The target is the putative mRNA interferase YoeB from Bacteroidota.

Target sequence: MYEVVLSKEAIEDYRELKHSHNAAFTKRIDRMLHQLEDTPTQGIGQPEPLKHQRSGYWSRRIDRPNRLVYRIDDETMTVRVESLIGHYED

Starting nanobody binder, numbered sequentially along its chain: QVQLVESGGGLVQAGGSLRLSCAASGSTSNLLTMGWYRQAPGKQRELVAVITLFGPTEYADSVEGRSTISSDNAKNTVYLQLSSLKPEDTAVYYCNAGVGLRPRPDSSSDYWGQGTQVTVSS

Folding the sequences together gives this model.
């Protein structure tokens, strides 16, 4: 089981999304985060590895403008969530 | 590093109430969980209550209905209100904080206070 931690930016993103969306939306994000504890590369939101300058990162789709961006560290068994509000290029 | 300082313990008669406080200082911006554990002499440390960013508050069955955990984010402080106290609530109460989605009391990644003694006399 992985320990899931959030960066300061990711915590701020979560609070913003929770404030600006309904409970069902927040529940979906919570479910994505909890899936990272067991299956960081499988689950809802079409998990995919990122490439190029973001090699080593993964992404899950929250909705059209927002992505859960995270790193998996198998040596420490840790998933580090870096952001939820996405505006990085594809 | 995070430092946790408990306060509010002491001697109280059965049926009484106490409010425990835990102030966090240092690099607190990434904390996701804070909570309270207790350990009576000769017993294992047990969860009392936990508050998280993502989930509901959780309480141990032994204090259900007699305790309330709350937080003041502006002061980085978590509180545990205990009421209807019983002699079996006598223990050292420890504050715990962590950066993960759920508390990991056996992990070195969590932070612990030094504890505050609660003694309930009959």
């Amino acid at each position: 089981m992985y320990e899931v931690v959030l960066s300061k930016e990711a915590i701020e993103d979560y609070r913003e999304l929770k404030h600006s969306h309904n409970a069902a939306f927040t529940k979906r994000i919570d479910r994505m985060l909890h899936q990272l504890e067991d299956t960081p590369t499988q689950g809802i939101g079409q998990p995919e590895p990122l490439k190029h300058q973001r090699s080593g990162y993964w992404s899950r789709r929250i909705d059209r403008p927002n992505r859960l961006v995270y790193r998996i560290d198998d040596e420490t068994m840790t998933v580090r969530v870096e952001s939820l509000i996405g505006h990085y290029e594809d | 590093q995070v430092q946790l300082v408990e306060s509010g313990g002491g001697l109280v008669q059965a049926g009484g109430s106490l409010r425990l406080s835990c102030a966090a200082s240092g690099s607190t911006s990434n904390l996701l969980t804070m909570g309270w554990y207790r350990q009576a002499p000769g017993k294992q440390r047990e969860l009392v209550a936990v508050i998280t960013l993502f989930g509901p508050t959780e309480y141990a069955d032994s204090v259900e209905g007699r305790s309330t955990i709350s937080s003041d984010n502006a002061k980085n402080t978590v509180y545990l209100q205990l009421s209807s106290l019983k002699p079996e609530d006598t223990a050292v109460y420890y504050c715990n904080a962590g950066v993960g989605l759920r508390p990991r009391p056996d992990s070195s990644s969590d932070y612990w206070g030094q504890g505050t003694q609660v003694t309930v006399s009959s």

All structures and outcomes described here are computed predictions, not laboratory measurements.

## Candidate 1: Ser29Ala

Ser29, in the binder's CDR1 loop, rests against target Lys8. If Ser29Ala is applied, predicted binding stays about flat. Alanine keeps the same contact, which suggests that the serine hydroxyl contributes little. The starting design remains the current lead.

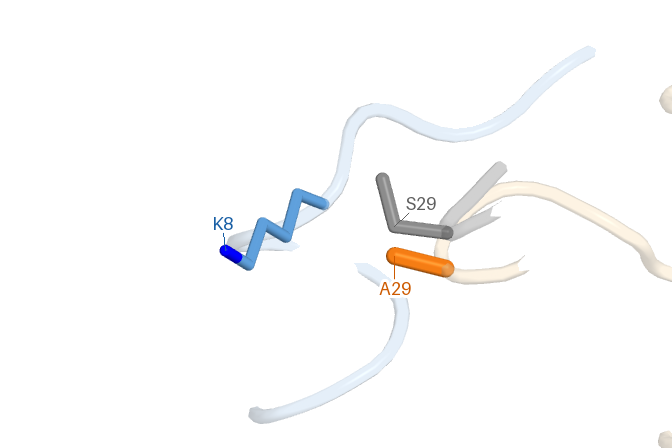
Ser29Ala beside target Lys8, with the old side chain in gray, the new one in orange and the target in blue. Only one of the repeated predictions is pictured each time, with dashes for its possible hydrogen bonds; only those that persist from model to model count as bonds in the text.

## Candidate 2: Arg102Tyr

Binder Arg102, in CDR3, lies against target Glu37 and forms a salt bridge with it. Consider Arg102Tyr, which is predicted to worsen binding. The complex has no reliable modelled arrangement, but a neutral ring cannot replace the charge pairing, a likely reason for the loss.

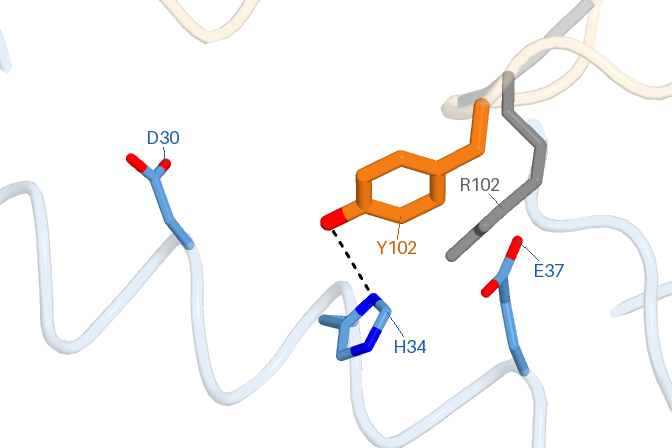
Arg102Tyr with target Asp30, His34 and Glu37.

## Candidate 3: Phe54Trp

Binder Phe54, in CDR2, sits on a hydrophobic patch formed by target Leu6, Tyr14 and Leu33. For the Phe54Trp variant, the computed strength of binding shrinks. Its placement on the target is uncertain; the larger indole may be too bulky for this site.

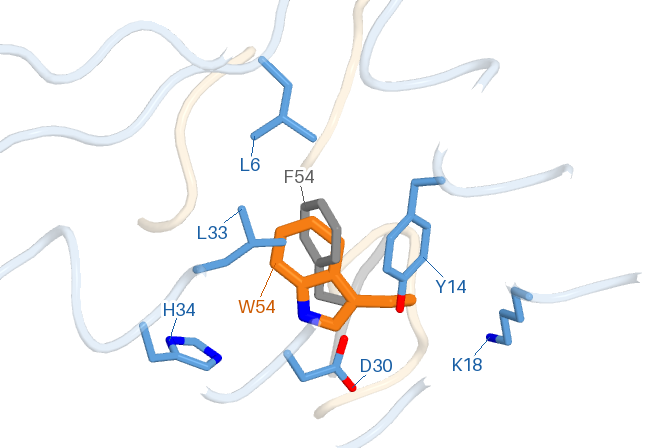
Phe54Trp with target Leu6, Tyr14, Leu33 and their neighbors.

## Candidate 4: Ser29Asn, Leu32Val, Gly100Ser, Leu101Phe

In CDR1, Ser29 meets target Lys8 and Leu32 meets target Ile11. In CDR3, Gly100 skims target Glu3 to Val5, while Leu101 makes a backbone hydrogen bond to target Val4 and nestles among Val4, Leu33, His34 and Glu37. Predicted binding strength with all four substitutions seems level with the current lead, which is retained.

Val32 and Phe101 preserve the old contacts, whereas Asn29 only grazes the target. Binder Ser100 and Ser107 gain hydrogen bonds to target Glu3, and binder Leu53 reaches target Arg15. These changes may be individually minor or may cancel.

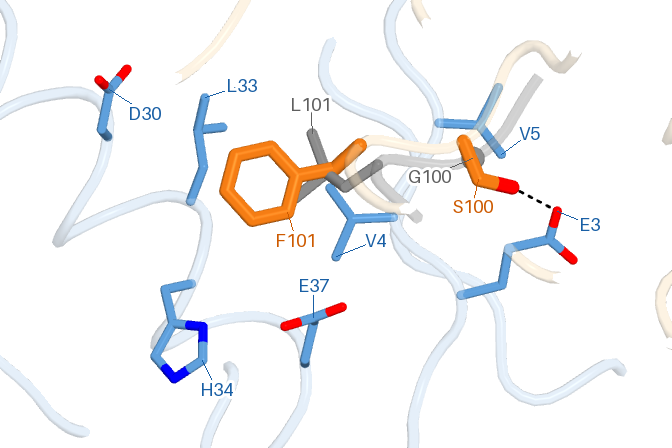
Leu101Phe and Gly100Ser with target Glu3, Val4, Leu33, His34 and Glu37.

## Candidate 5: Arg104Gly

Binder Arg104, in CDR3, forms a salt bridge with target Glu3 and a hydrogen bond to the backbone of target Tyr2. If Arg104Gly is applied, binding is expected to go down. No dependable structure emerges, but glycine has no side chain to make either interaction and may also loosen the loop.

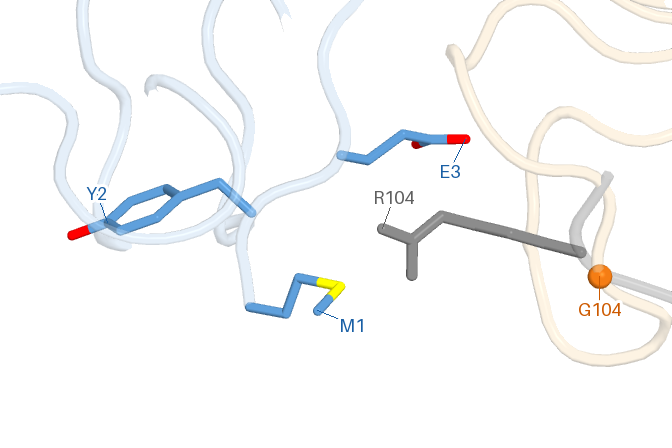
Arg104Gly with target Met1, Tyr2 and Glu3.

## Candidate 6: Leu53Val, Gly100Glu, Leu101His, Arg104Leu

Binder Leu53, in CDR2, leans on target Tyr14, while Gly100, Leu101 and Arg104 line the target segment from Tyr2 to Val5. Modelled binding strength for this variant seems lower than for the current lead, and its geometry is unresolved. Adding an acid and removing a base near target Glu3 could be unfavorable, as could a polar ring at 101, but the effects cannot be separated.

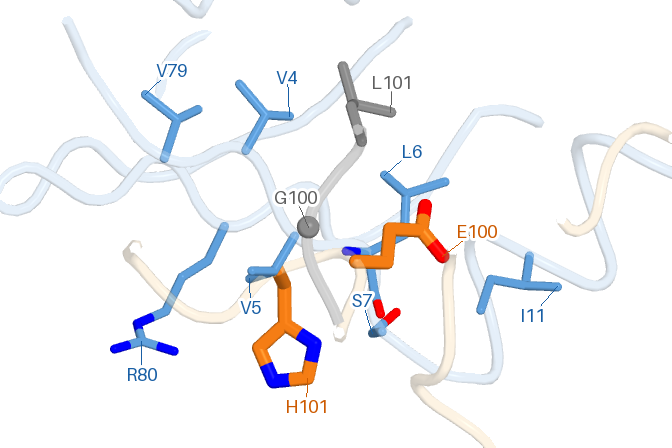
Leu101His and Gly100Glu laid onto the earlier design's pose, with target Val4, Val5, Leu6 and nearby residues.

## Candidate 7: Phe54Leu

The ring of binder Phe54 contacts target Leu6, Tyr14 and Leu33. Consider Phe54Leu, which greatly improves predicted binding and becomes the current lead. Leucine gives up target Leu6, keeps Tyr14 and Leu33, and adds Asp30 and His34. Taken with the tryptophan result, this suggests that a smaller, branched hydrophobe fits more comfortably against the target helix.

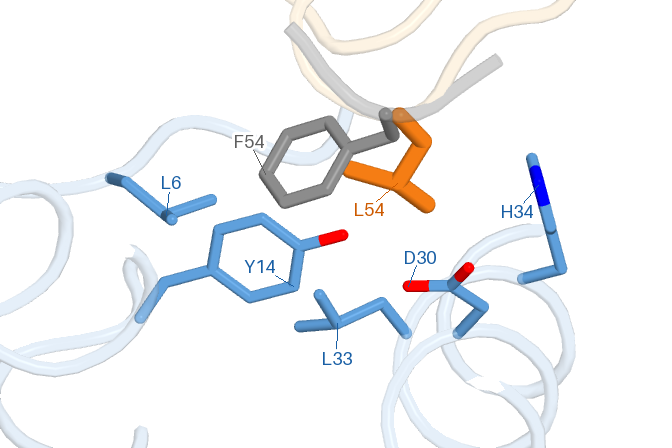
Phe54Leu with target Leu6, Tyr14, Asp30, Leu33 and His34.

## Candidate 8: Asn30Phe, Val99Ile, Leu101Arg, Arg104Lys

Binder Asn30 brushes target Leu6 and Ile11. In CDR3, Val99 contacts target Val5, Leu101 contacts target Val4 and Leu33, and Arg104 pairs with target Glu3. For this variant, predicted binding strength shrinks sharply, and no clear binding mode remains. A charge at the largely hydrophobic site of Leu101 is a plausible cause, though it is not tested alone.

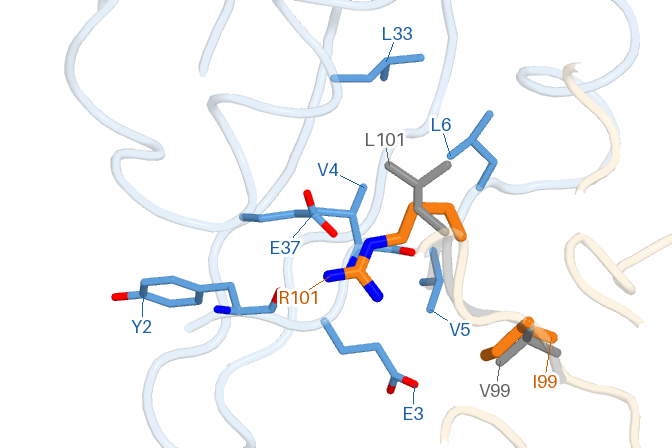
Leu101Arg and Val99Ile laid onto the earlier design's pose, with target Val4, Val5, Leu33 and Glu37.

## Candidate 9: Arg102Trp

Binder Arg102 still forms its salt bridge with target Glu37. Computed binding strength for Arg102Trp seems lower than for the current lead. Tryptophan lies against target His34 and Glu37, but the salt bridge is gone and binder Leu54 loses target Leu33. As with tyrosine, aromatic surface appears a poor exchange for charge.

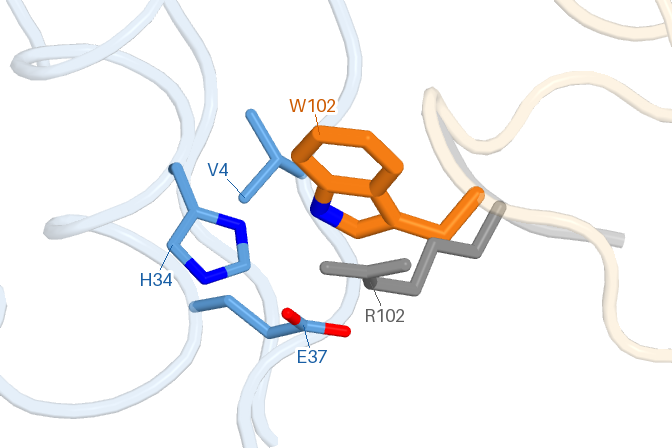
Arg102Trp with target Val4, His34 and Glu37.

## Candidate 10: Leu54Lys, Leu101Phe, Arg102Asn, Ser109Tyr

Binder Leu54 and Leu101 both touch target Leu33, Arg102 pairs with target Glu37, and Ser109 just reaches target Glu3. If all four substitutions are applied, predicted binding goes down steeply. The variant cannot be placed reliably. Since Phe101 is tolerated in candidate 4, suspicion falls more on the charge added at 54 or lost at 102, although Tyr109 may contribute.

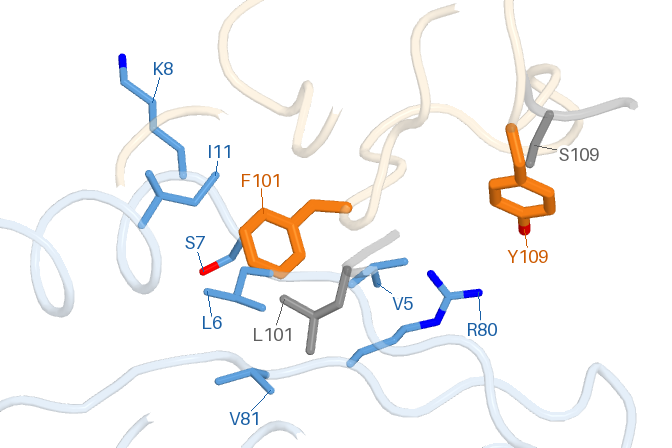
Leu101Phe and Ser109Tyr laid onto the earlier design's pose, with target Val5, Leu6, Ile11 and nearby residues.

## Candidate 11: Arg104Trp

Binder Arg104 runs alongside target Glu3, pairing with its carboxylate. Consider Arg104Trp, which worsens modelled binding. The indole touches target Met1 and Glu3, but this packing apparently fails to repay the lost salt bridge.

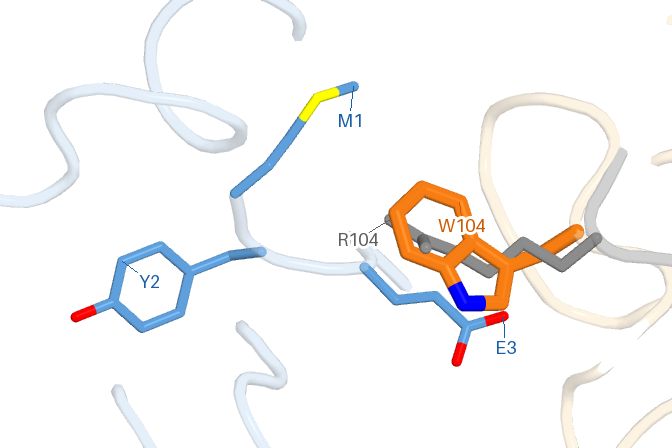
Arg104Trp with target Met1, Tyr2 and Glu3.

## Candidate 12: Asn30Thr

Binder Asn30, in CDR1, makes only glancing contact with target Leu6 and Ile11. For the Asn30Thr variant, predicted binding strength grows, and it becomes the current lead. Threonine also skims target Ser7 and Lys8, but such light contacts do not explain the gain.

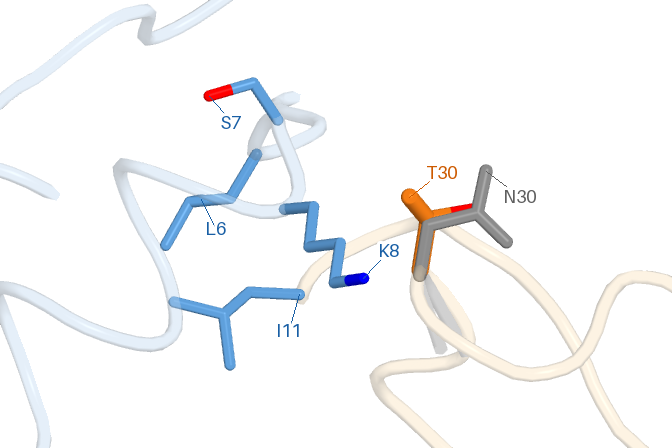
Asn30Thr with target Leu6, Ser7, Lys8 and Ile11.

## Candidate 13: Arg104Ile

Binder Arg104 retains its salt bridge to target Glu3. Predicted binding strength for Arg104Ile seems lower than for the current lead. Isoleucine scarcely reaches that glutamate, and binder Leu54 loses target Leu33, although binder Leu32 and Leu53 gain packing. The glycine, tryptophan and isoleucine results together suggest that this position needs arginine's reach and polar tip.

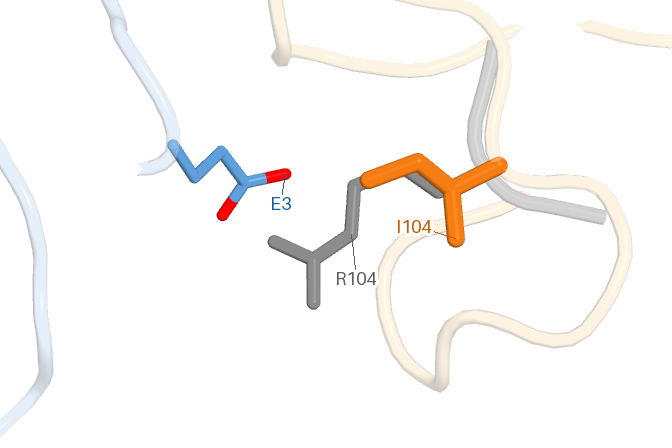
Arg104Ile with target Glu3.

## Candidate 14: Leu53Pro

Binder Leu53 rests on target Tyr14. If Leu53Pro is applied, binding is expected to fall a long way. The model finds no convincing arrangement. Proline restricts the backbone and removes an amide hydrogen, so it may distort CDR2 and displace the adjacent Leu54.

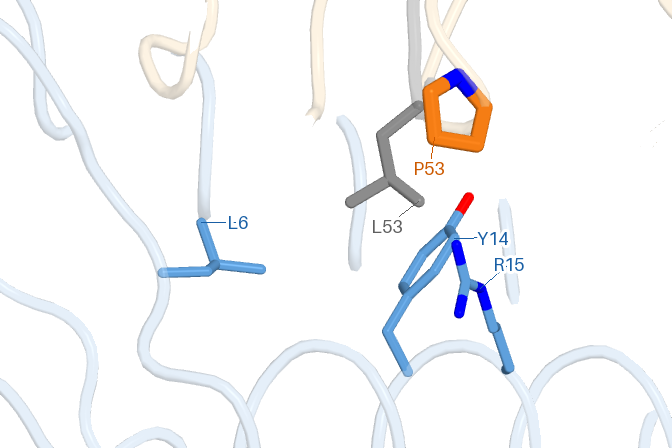
Leu53Pro with target Leu6, Tyr14 and Arg15.

## Candidate 15: Leu53Phe, Leu54Tyr, Val99Lys, Arg102Lys

Binder Leu53 and Leu54 share target Tyr14, with Leu54 also covering target Asp30, Leu33 and His34. Binder Val99 meets target Val5, and Arg102 bonds to target His34 and Glu37. Consider the four substitutions together, which leave predicted binding about unchanged and are not carried forward.

Phe53 adds target Leu6, Tyr54 loses target Tyr14 and His34, and Lys99 makes only faint contact. Lys102 keeps the salt bridge, consistent with charge being what matters there. Gains and losses may offset one another.

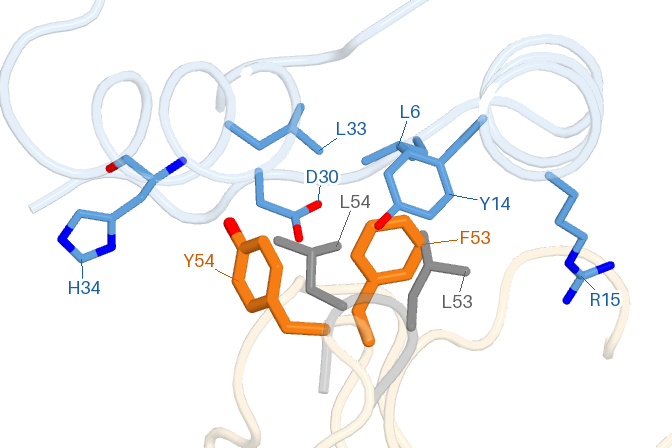
Leu54Tyr and Leu53Phe with target Leu6, Tyr14, Asp30, Leu33 and His34.

## Candidate 16: Leu101Ile

Binder Leu101 contacts target Val4 and Leu33, with a backbone hydrogen bond to the valine. For the Leu101Ile variant, computed binding strength grows, making it the current lead. Isoleucine keeps these interactions and extends to target His34 and Glu37, while binder Leu53 gains target Arg15. Because the two side chains are isomers, the benefit probably comes from shape.

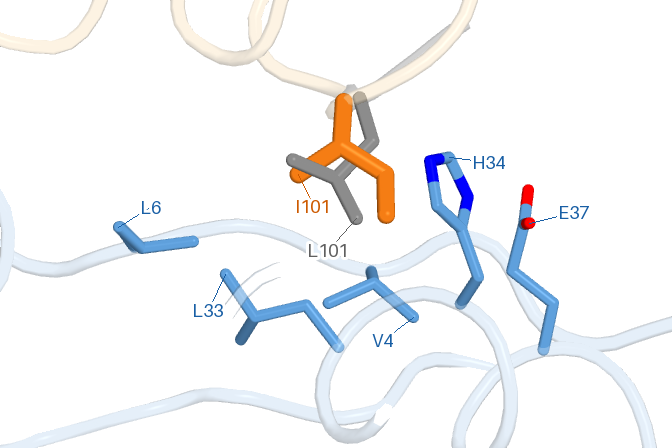
Leu101Ile with target Val4, Leu6, Leu33, His34 and Glu37.

## Candidate 17: Gly100Arg

Binder Gly100 passes lightly over target Glu3, Val4 and Val5. Modelled binding strength for Gly100Arg seems lower than for the current lead. Arginine forms a salt bridge with target Glu3 and CDR1 gains contacts, yet binder Leu54 loses target His34 and binder Val99 loses target Val5. The long side chain may shift the binder away from its better packing.

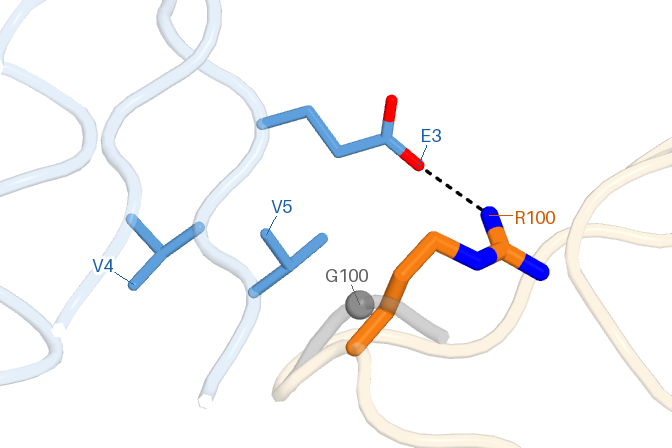
Gly100Arg with target Glu3, Val4 and Val5.

## Candidate 18: Leu53Phe, Pro105Leu, Ser108Ala, Asp110Asn

Binder Leu53 contacts target Tyr14 and Arg15. In CDR3, Pro105 and Ser108 have no lasting target contact, and Asp110 sits near the like charge of target Glu3. If these substitutions are applied, predicted binding goes up, and the variant becomes the current lead.

Phe53 spans target Leu6, Ile11 and Tyr14. The new CDR3 residues make no stable contacts, but Asn110 removes the opposing acid. Binder Ser107 gains a hydrogen bond to target Glu3, and binder Thr30 settles on target Ile11. Broader packing and reduced repulsion are both plausible reasons; neither is isolated.

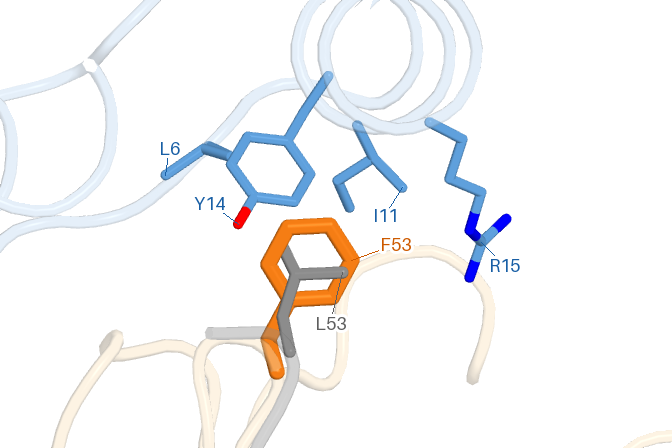
Leu53Phe with target Leu6, Ile11, Tyr14 and Arg15.

## Candidate 19: Thr30Val, Phe53Leu, Arg102Phe, Arg104Gly

Binder Thr30 and Phe53 share target Ile11, Arg102 bonds to target His34 and Glu37, and Arg104 engages target Tyr2 and Glu3. Consider this combination, which severely worsens predicted binding. No trustworthy structure results. Losing both arginines is the likeliest explanation, given the earlier single substitutions at those positions.

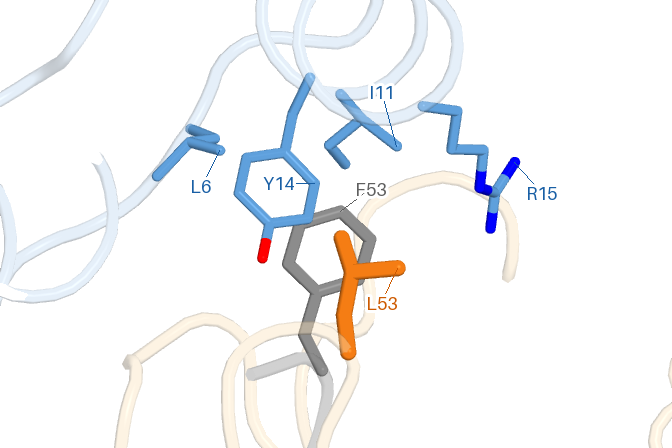
Phe53Leu with target Leu6, Ile11, Tyr14 and Arg15.

## The final design

Candidate 18 is the best overall and is predicted to bind far better than the starting nanobody. It carries Asn30Thr, Leu53Phe, Phe54Leu, Leu101Ile, Pro105Leu, Ser108Ala and Asp110Asn.

Final sequence: QVQLVESGGGLVQAGGSLRLSCAASGSTSTLLTMGWYRQAPGKQRELVAVITFLGPTEYADSVEGRSTISSDNAKNTVYLQLSSLKPEDTAVYYCNAGVGIRPRLDSASNYWGQGTQVTVSS

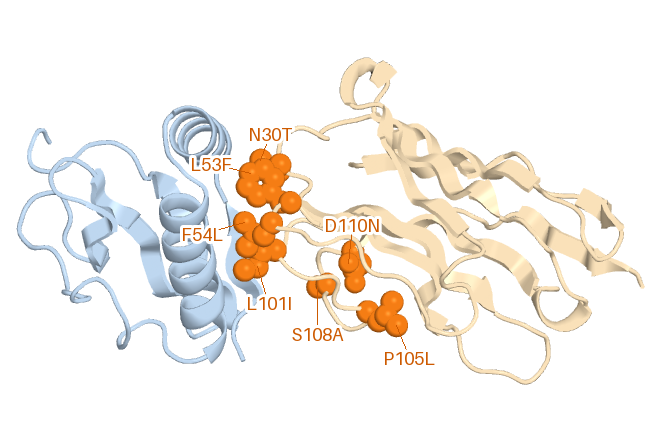
The final complex, with the target in pale blue, the binder in pale orange and side chains that differ from the start as orange spheres.

## What the target favors

The predictions favor a well-fitted hydrophobic center. Leucine at binder position 54, against target Tyr14, Leu33 and His34, gives the largest gain. Isoleucine at 101 fits between target Val4 and the helix bearing Leu33 while keeping its backbone hydrogen bond. Binder Phe53, Leu32 and Thr30 cover the patch around target Ile11, and Val99 covers target Val5.

Around this center, they favor a positive side chain at binder 102 for target Glu37, arginine at 104 for target Tyr2 and Glu3, and possibly a neutral residue at 110. They disfavor aromatic residues at 102, glycine or hydrophobes at 104, tryptophan at 54, proline at 53, and arginine at 100, where a new salt bridge comes with lost packing elsewhere.